The target is small ribosomal subunit protein bS16.

Target sequence: MVVIRLARHGRKNFPFYKIVVSDSRFSVKKRFIERIGFFNPFSLVKEKKFNINIDRFQYWINKGAKPSDRTRNLISKFNSIDT

Starting nanobody, numbered sequentially along the chain: EVQLQASGGGLVQAGGSLRLSCAASGRTSSIKAMAWFRQAPGKEREFVTAILTRLGLTSYTDSVKGRFTISRDNAKNTVYLEMNSLKPEDTAVYYCATASSIDVLYYRPERDIDYWGQGTQVTVSS

The two are predicted to dock like this:
Amino acid sequence: MVVIRLARHGRKNFPFYKIVVSDSRFSVKKRFIERIGFFNPFSLVKEKKFNINIDRFQYWINKGAKPSDRTRNLISKFNSIDT
Amino acid sequence: EVQLQASGGGLVQAGGSLRLSCAASGRTSSIKAMAWFRQAPGKEREFVTAILTRLGLTSYTDSVKGRFTISRDNAKNTVYLEMNSLKPEDTAVYYCATASSIDVLYYRPERDIDYWGQGTQVTVSS
């Protein structure tokens, strides 16, 4: 099954996440199909905290990829109405 | 609590174009996505397209890709559906809808819809 999920990188107490398209049976840290964005929870700069390639996300959703719960929650958080 | 007003339907010949609009009013702060569904005579209502309100991510059913474009007015809670290269099989009542979940973009189930508009008829003659 193809999924869109967070792949943890960075140091033990300072994670950095890649948003990746991968097969759910493999470790995302070792193998993925495509990187389409990032989430850096420790960035002090709002523009460097989260990014997703909208065109590539849409492409993979159209191909039947499933976003993980963490990915869904992240996208929902940054999809606020009033800004 | 949310009211949806759709407009822009009508009769058009195959190959023609129409633009639908849908304005949301009332308590709109929970809206995370807006969508278009359609129901052809004798068929179940089906997903057509959706857009996330801030991120602008879109999703389309396969039969309308490249012909239909959803867009949103960032200053208003209004979505538009540009329909080009219309075919007789596009004939349906088109419903705009709102969701408080982004899941409509990829799971597309009607159970995620919070509010429905009244529908507007689109008829494509050959």
């Amino acid at each position: 099954m193809v999924v869109i999920r967070l792949a943890r990188h960075g140091r033990k107490n300072f994670p950095f996440y890649k948003i990746v398209v991968s097969d759910s049976r493999f470790s995302v840290k070792k193998r993925f199909i495509e990187r389409i964005g990032f989430f850096n929870p420790f960035s002090l700069v709002k523009e460097k905290k989260f990014n997703i390639n909208i065109d590539r996300f849409q492409y993979w959703i159209n191909k039947g990829a499933k976003p993980s719960d963490r990915t869904r929650n992240l996208i929902s958080k940054f999809n606020s109405i009033d800004t | 609590e949310v009211q949806l007003q759709a407009s822009g339907g009508g009769l058009v010949q195959a190959g023609g174009s129409l633009r639908l609009s849908c304005a949301a009013s009332g308590r709109t702060s929970s809206i995370k996505a807006m969508a278009w569904f359609r129901q052809a005579p004798g068929k179940e209502r089906e997903f057509v397209t959706a857009i996330l309100t801030r991120l602008g991510l879109t999703s389309y059913t396969d039969s309308v890709k490249g012909r239909f474009t959803i867009s949103r007015d960032n200053a208003k809670n209004t979505v538009y559906l540009e329909m080009n290269s219309l075919k007789p099989e596009d004939t349906a009542v088109y419903y705009c809808a709102t969701a408080s979940s982004i899941d409509v973009l990829y799971y597309r189930p009607e159970r995620d819809i919070d509010y429905w508009g009244q529908g507007t008829q689109v008829t494509v003659s050959s």

All structures and binding effects described here come from computational prediction, not from laboratory measurement.

## Round 1: L55H+D103G

In summary, L55H+D103G is a predicted setback. In the starting design, which serves as the baseline, binder L55 in CDR2 packs against target F78 and N79, while binder D103 in CDR3 forms a salt bridge with target R72. The variant cannot be placed confidently; either the more polar histidine or the missing charge could be responsible.

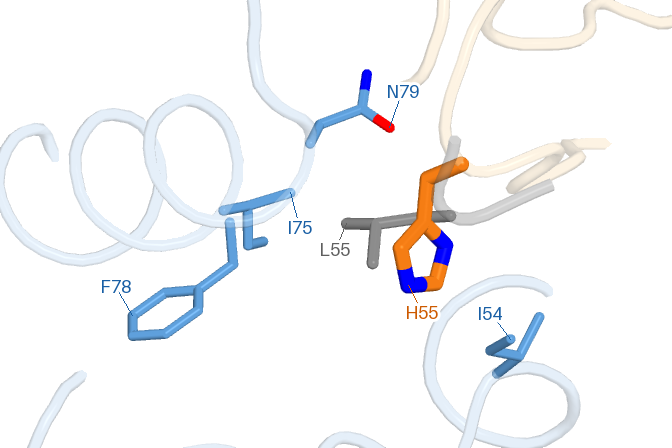
L55H beside target I54, I75, F78 and N79, with the old side chain gray, the new one orange and target residues blue. Only one of the repeated predictions is pictured each time, with dashes for its possible hydrogen bonds; the text follows the consensus of the predictions, so the two can differ.

## Round 2: T53M+R54Q+I102Y+D103W

T53M+R54Q+I102Y+D103W is flagged for a predicted loss of affinity. Baseline R54 lies against target N79 and S80, binder T53 grazes N79, and binder I102 rests on target R72, I75 and S76. No reliable pose emerges, perhaps because the large aromatics crowd CDR3 and remove its salt bridge.

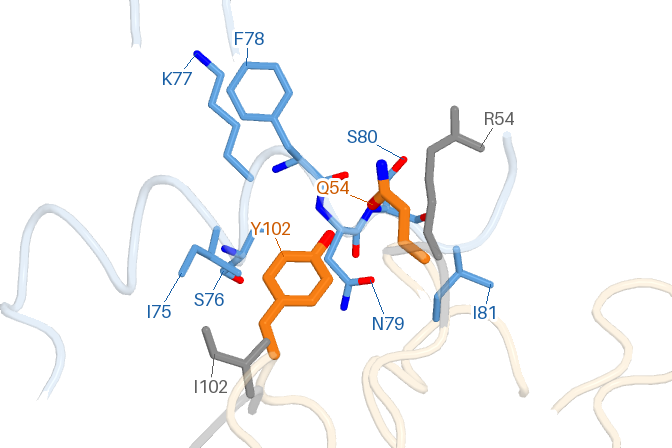
I102Y and R54Q, overlaid on the earlier pose, near target I75 to I81.

## Round 3: S29R+S59D

S29R+S59D gives a worse predicted binder. Binder S29 in CDR1 has no stable contact, and binder S59 only brushes target N62. These contacts do not explain why the pose becomes uncertain.

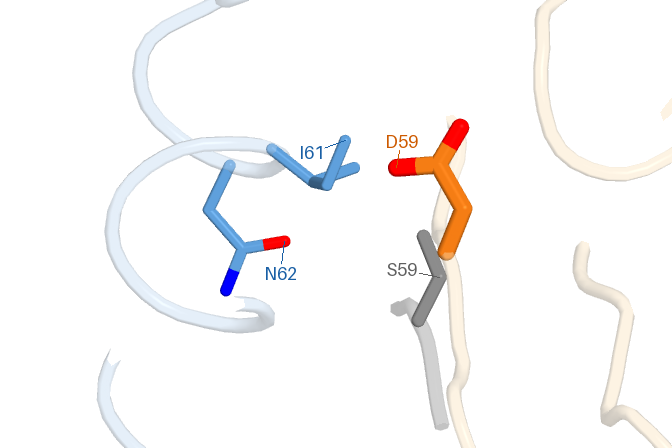
S59D near target I61 and N62.

## Round 4: T28S+D103E

Overall, T28S+D103E is predicted to be neutral and is not retained. Binder position 28 makes no lasting contact either way. Glutamate at binder position 103 preserves the salt bridge with target R72, suggesting that charge matters more here than exact length.

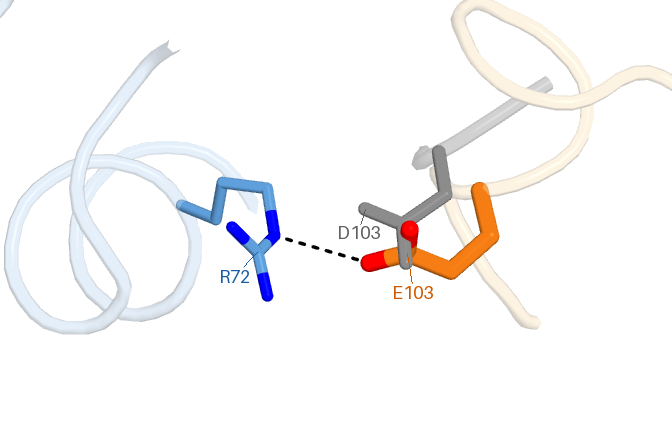
D103E with target R72.

## Round 5: R54Y+L57I

R54Y+L57I signals a predicted affinity gain and becomes the baseline. Binder Y54 keeps the backbone hydrogen bond to target N79 and extends its packing from N79 and S80 to I81, a plausible partner for an aromatic ring. Binder I57 adds target Q58 and I61 to the helical residues that leucine covered, I54 and F57. Nearby, binder L55 reaches target I54, and binder K32 hydrogen-bonds to the target S76 backbone. Either substitution may contribute.

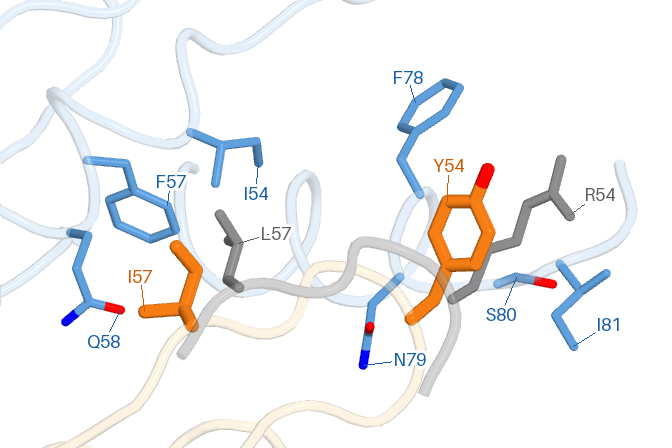
R54Y and L57I among target I54, F57, Q58, F78, N79, S80 and I81.

## Round 6: Y106F+E110S

Y106F+E110S yields a better predicted binder and is carried forward. Binder F106 still packs against target I61, P67 and R72, but adds F57 and a backbone hydrogen bond to K66. A ring without a hydroxyl may suit this largely nonpolar patch. Binder position 110 makes no persistent contact, although an indirect effect remains possible.

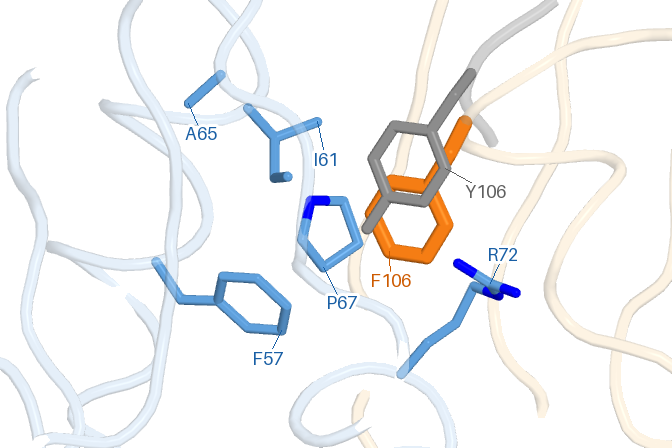
Y106F among target F57, I61, A65, P67 and R72.

## Round 7: G56S+I57V+F106Y+Y107F

On balance, G56S+I57V+F106Y+Y107F is a large predicted setback. The shorter binder V57 retains target F57 but loses I54 and Q58. Binder Y106 gives up target F57 and the bond to K66. Contacts at binder positions 56 and 107 are unchanged, so reduced packing around the target helix is the likelier explanation.

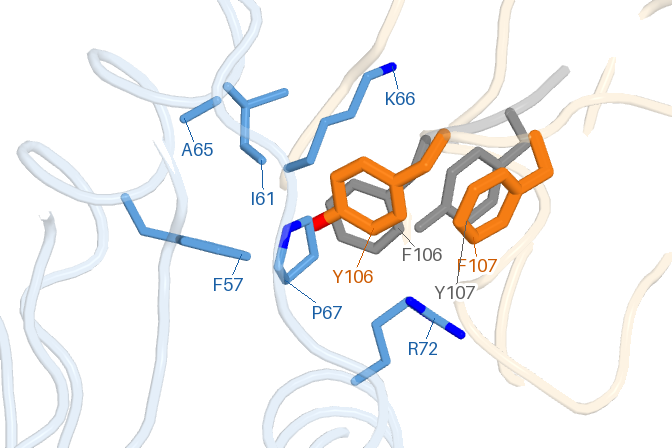
F106Y and Y107F near target F57, I61, K66, P67 and R72.

## Round 8: L52T+F106A

L52T+F106A points to a large predicted affinity loss. In the baseline, binder L52 in CDR2 leans on target N79, and binder F106 spans the patch from target F57 to R72. Both substitutions remove nonpolar bulk, which probably accounts for the lack of a dependable pose.

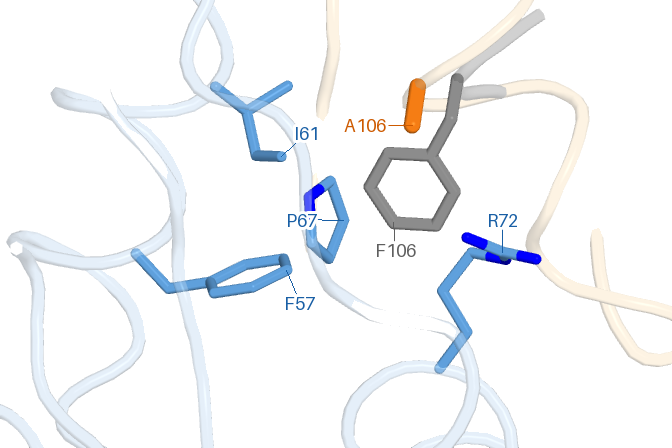
F106A with target F57, I61, P67 and R72.

## Round 9: L52I+L55D+D103N

L52I+L55D+D103N makes a much worse predicted binder, with no trustworthy pose. Binder position 52 is reshaped beside target N79, a charge replaces the leucine against target I54, and the partner of target R72 is neutralized. The last two changes seem the least suitable chemically, but neither is isolated.

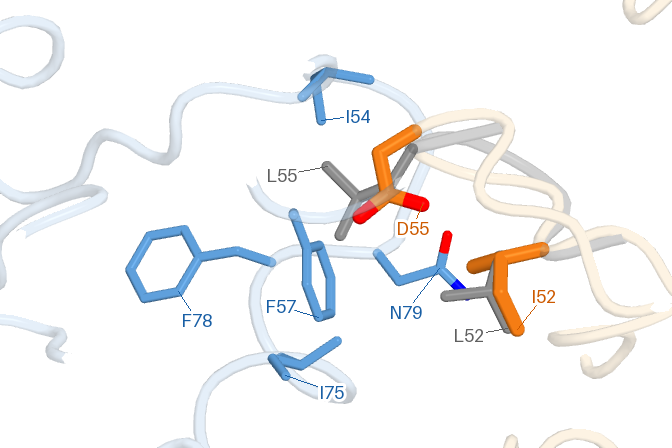
L55D and L52I, overlaid on the earlier pose, near target I54, F57, I75, F78 and N79.

## Round 10: Y54R+L55S+I57L

The net result of Y54R+L55S+I57L is a large predicted setback. Binder R54 shifts to target D82, binder S55 to I81, and binder L57 trades target I54 for I81. Binder positions 32, 52, 54 and 55 all lose target N79. Since the starting design holds N79 with the same arginine and leucine, the small, polar serine is the main suspect.

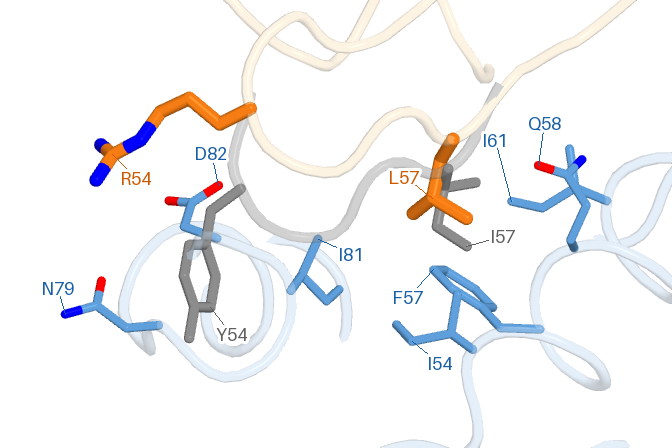
I57L and Y54R with target I54, F57, Q58, I61, N79, I81 and D82.

## Round 11: L55F+I102N

L55F+I102N is flagged for lower predicted affinity. Binder F55 broadens its packing from target I54 and N79 to include F50, I75 and F78. Binder N102 hydrogen-bonds to the target R72 backbone and keeps S76, but loses packing on R72 and I75. Asparagine may suit this helix face poorly, or phenylalanine may be too large despite its added contacts.

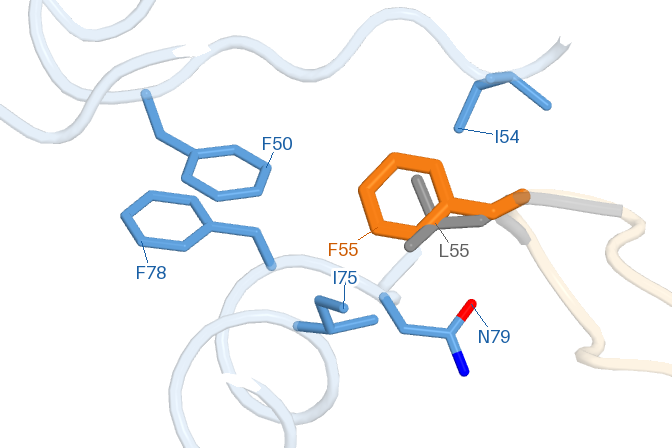
L55F among target F50, I54, I75, F78 and N79.

## Round 12: K32Q+T58Y+I102V+Y107L

K32Q+T58Y+I102V+Y107L produces a better predicted binder and is the new baseline. Binder Q32 keeps its bonds to target N79 and engages the S76 side chain instead of its backbone, a pairing suited to an amide. Binder Y58 retains the backbone bond to target Q58 and replaces a side-chain bond with packing. Binder V102 releases target I75, while binder L107 stays on R72. Binder I57 also loses target Q58, and F106 its bond to target K66, so the contacts single out no cause.

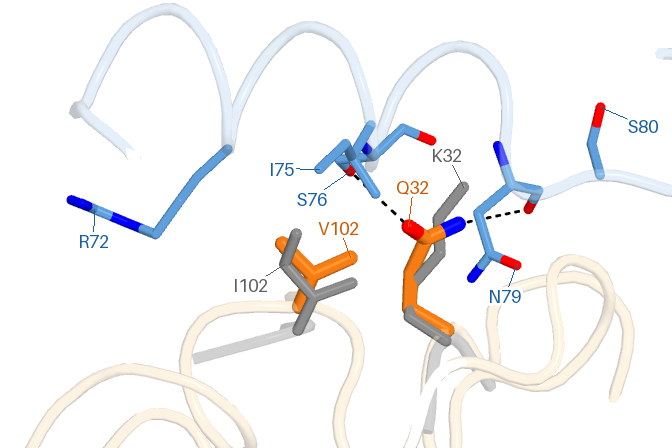
I102V and K32Q beside target R72, I75, S76, N79 and S80.

## Round 13: Q32K+Y54R+L55I+I57L

In sum, Q32K+Y54R+L55I+I57L is a predicted setback. Binder K32 keeps only its backbone bond to target N79, and binder R54 loses target S80 and I81. Binder I55 exchanges target I54 for F50 and F78, while binder L57 adds target I52 and I75. This extra packing apparently fails to offset the losses, which include the backbone bond from binder Y58 to target Q58 and the packing of binder V102 and L107 on target R72.

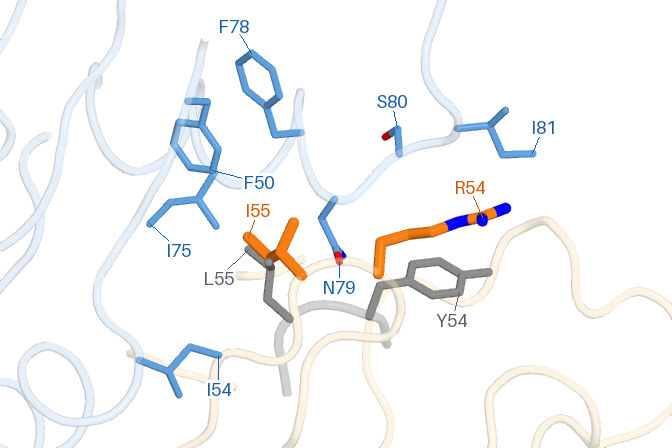
L55I and Y54R among target F50, I54, I75 and F78 to I81.

## Round 14: Y54D+V102K+D103I+L107F

Y54D+V102K+D103I+L107F signals a large predicted affinity loss, and the pose is unresolved. Baseline positions 102, 103 and 107 all contact target R72. Adding a lysine there while removing the acid plausibly turns attraction into repulsion. Binder position 54 also loses the ring that covers target I81.

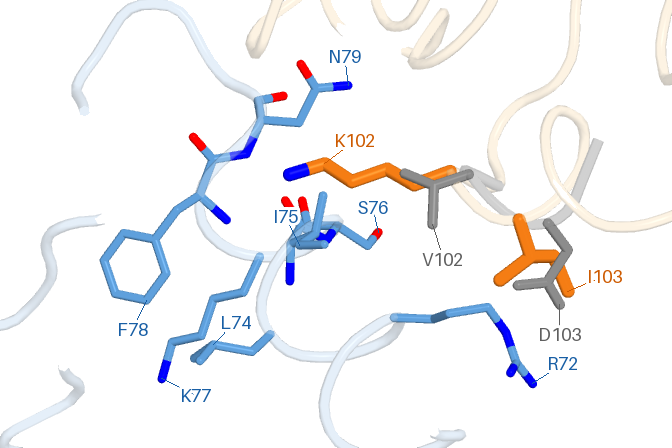
V102K and D103I, overlaid on the earlier pose, near target R72 and L74 to N79.

## Round 15: L52Q+I57Y+D103Q+L107E

L52Q+I57Y+D103Q+L107E gives a far worse predicted binder. Binder E107 forms salt bridges with target K66 and R72, but binder Q103 offers R72 only a hydrogen bond. Binder Y57 trades target I54 for I61, binder Q52 scarcely reaches target N79, and binder Q32 loses its bonds to target S76 and N79. The new charge pairs apparently cannot compensate.

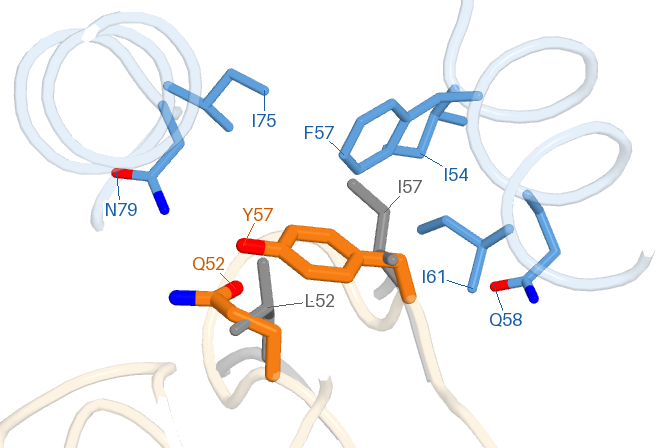
I57Y and L52Q near target I54, F57, Q58, I61, I75 and N79.

## Round 16: Y58T+F106Y+L107Y+R111K

Taken together, Y58T+F106Y+L107Y+R111K is a predicted setback. Binder Y106 keeps its packing and bonds to target K66; binder Y107 adds packing on K66 and a bond to target R72. However, binder T58 swaps packing on target Q58 for a hydrogen bond, and binder L52 leaves target N79. Binder position 111 remains uninvolved. The added polar contacts may be worth less than the lost packing.

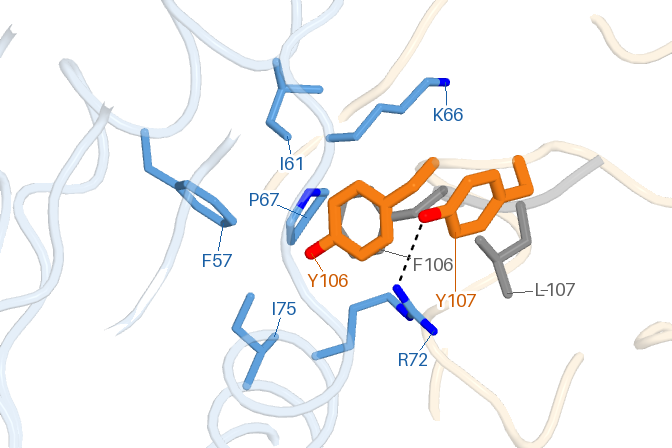
F106Y and L107Y with target F57, I61, K66, P67, R72 and I75.

## Round 17: P109G+D112Y

P109G+D112Y registers as having little effect on predicted affinity, and the baseline stands. Neither CDR3 position contacts the target consistently, before or after, although binder Q32 gains a bond to the target S76 backbone.

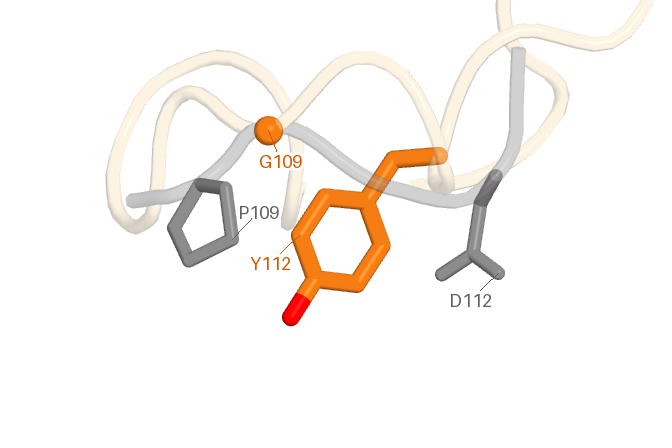
P109G and D112Y, with no target residue close enough to draw.

## Round 18: L55I+G56H

L55I+G56H leaves predicted binding about the same and is not adopted. Binder I55 keeps target N79 and exchanges I54 for F78, binder H56 only skims target I54 and Q58, and binder Q32 adds packing on N79. One aliphatic side chain seems able to replace another at position 55.

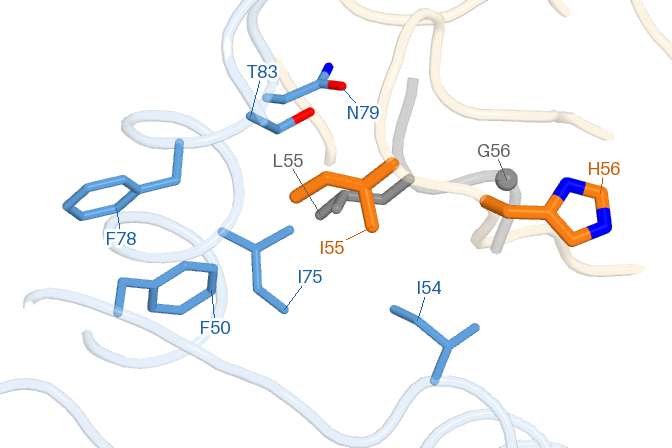
L55I and G56H near target F50, I54, I75, F78, N79 and T83.

## Round 19: M34S+P109G+D112Y

In summary, M34S+P109G+D112Y is a predicted improvement and is retained. None of these binder positions holds a steady contact, but binder I57 regains target Q58. Because P109G+D112Y alone is neutral, M34S in CDR1 appears to make the difference, at least in this combination. The contacts do not establish how; an effect on loop positioning is conceivable.

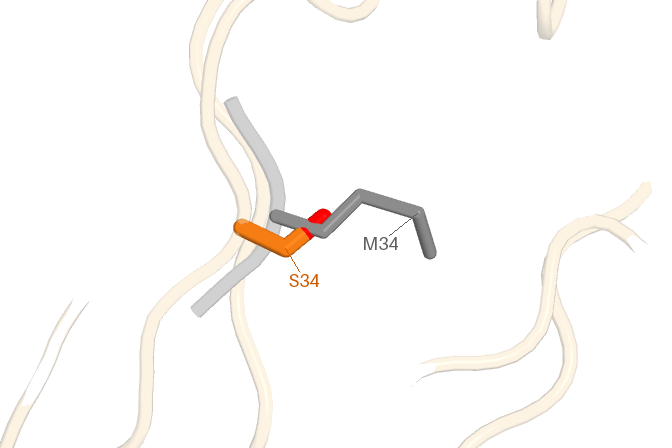
M34S, with no target residue close enough to draw.

## The final design and the target's preferences

The best design combines the substitutions of rounds 5, 6, 12 and 19. It has a confidently modelled interface and is predicted to bind far better than the start.

Final sequence: EVQLQASGGGLVQAGGSLRLSCAASGRTSSIQASAWFRQAPGKEREFVTAILTYLGIYSYTDSVKGRFTISRDNAKNTVYLEMNSLKPEDTAVYYCATASSVDVLFLRGSRYIDYWGQGTQVTVSS

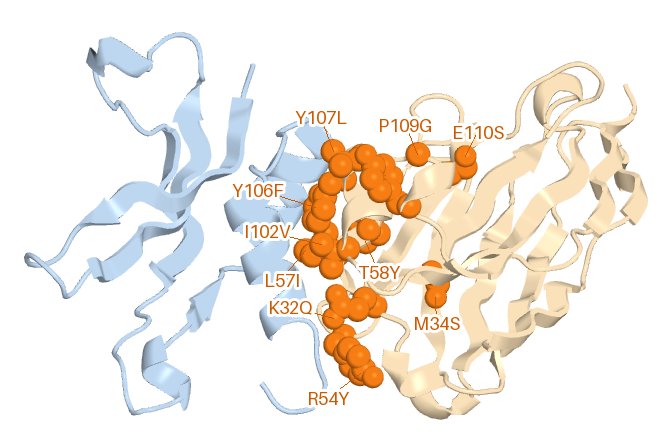
The final complex, with the target pale blue, the binder pale orange and side chains differing from the start as orange spheres.

Although most substitutions are tested only in combination, the predictions favor covering three target regions. Around target S76 and the N79 to I81 loop, they favor glutamine at binder position 32, leucine at 52, tyrosine at 54 and an aliphatic residue at 55, with backbone hydrogen bonds to N79 intact. Along the target helix bearing I54, F57, Q58 and I61, they favor isoleucine at binder position 57, tyrosine at 58 and phenylalanine at 106. At target R72, they favor an acid at binder position 103, flanked by aliphatic residues at 102 and 107. Away from the interface, they favor serine at binder position 34.

The predictions disfavor designs that remove the acid at 103, put polar residues at 52, 55 or 102, or shrink 57 or 106. Additional contacts offer little predicted benefit when they come with a weaker hold on target N79 or R72.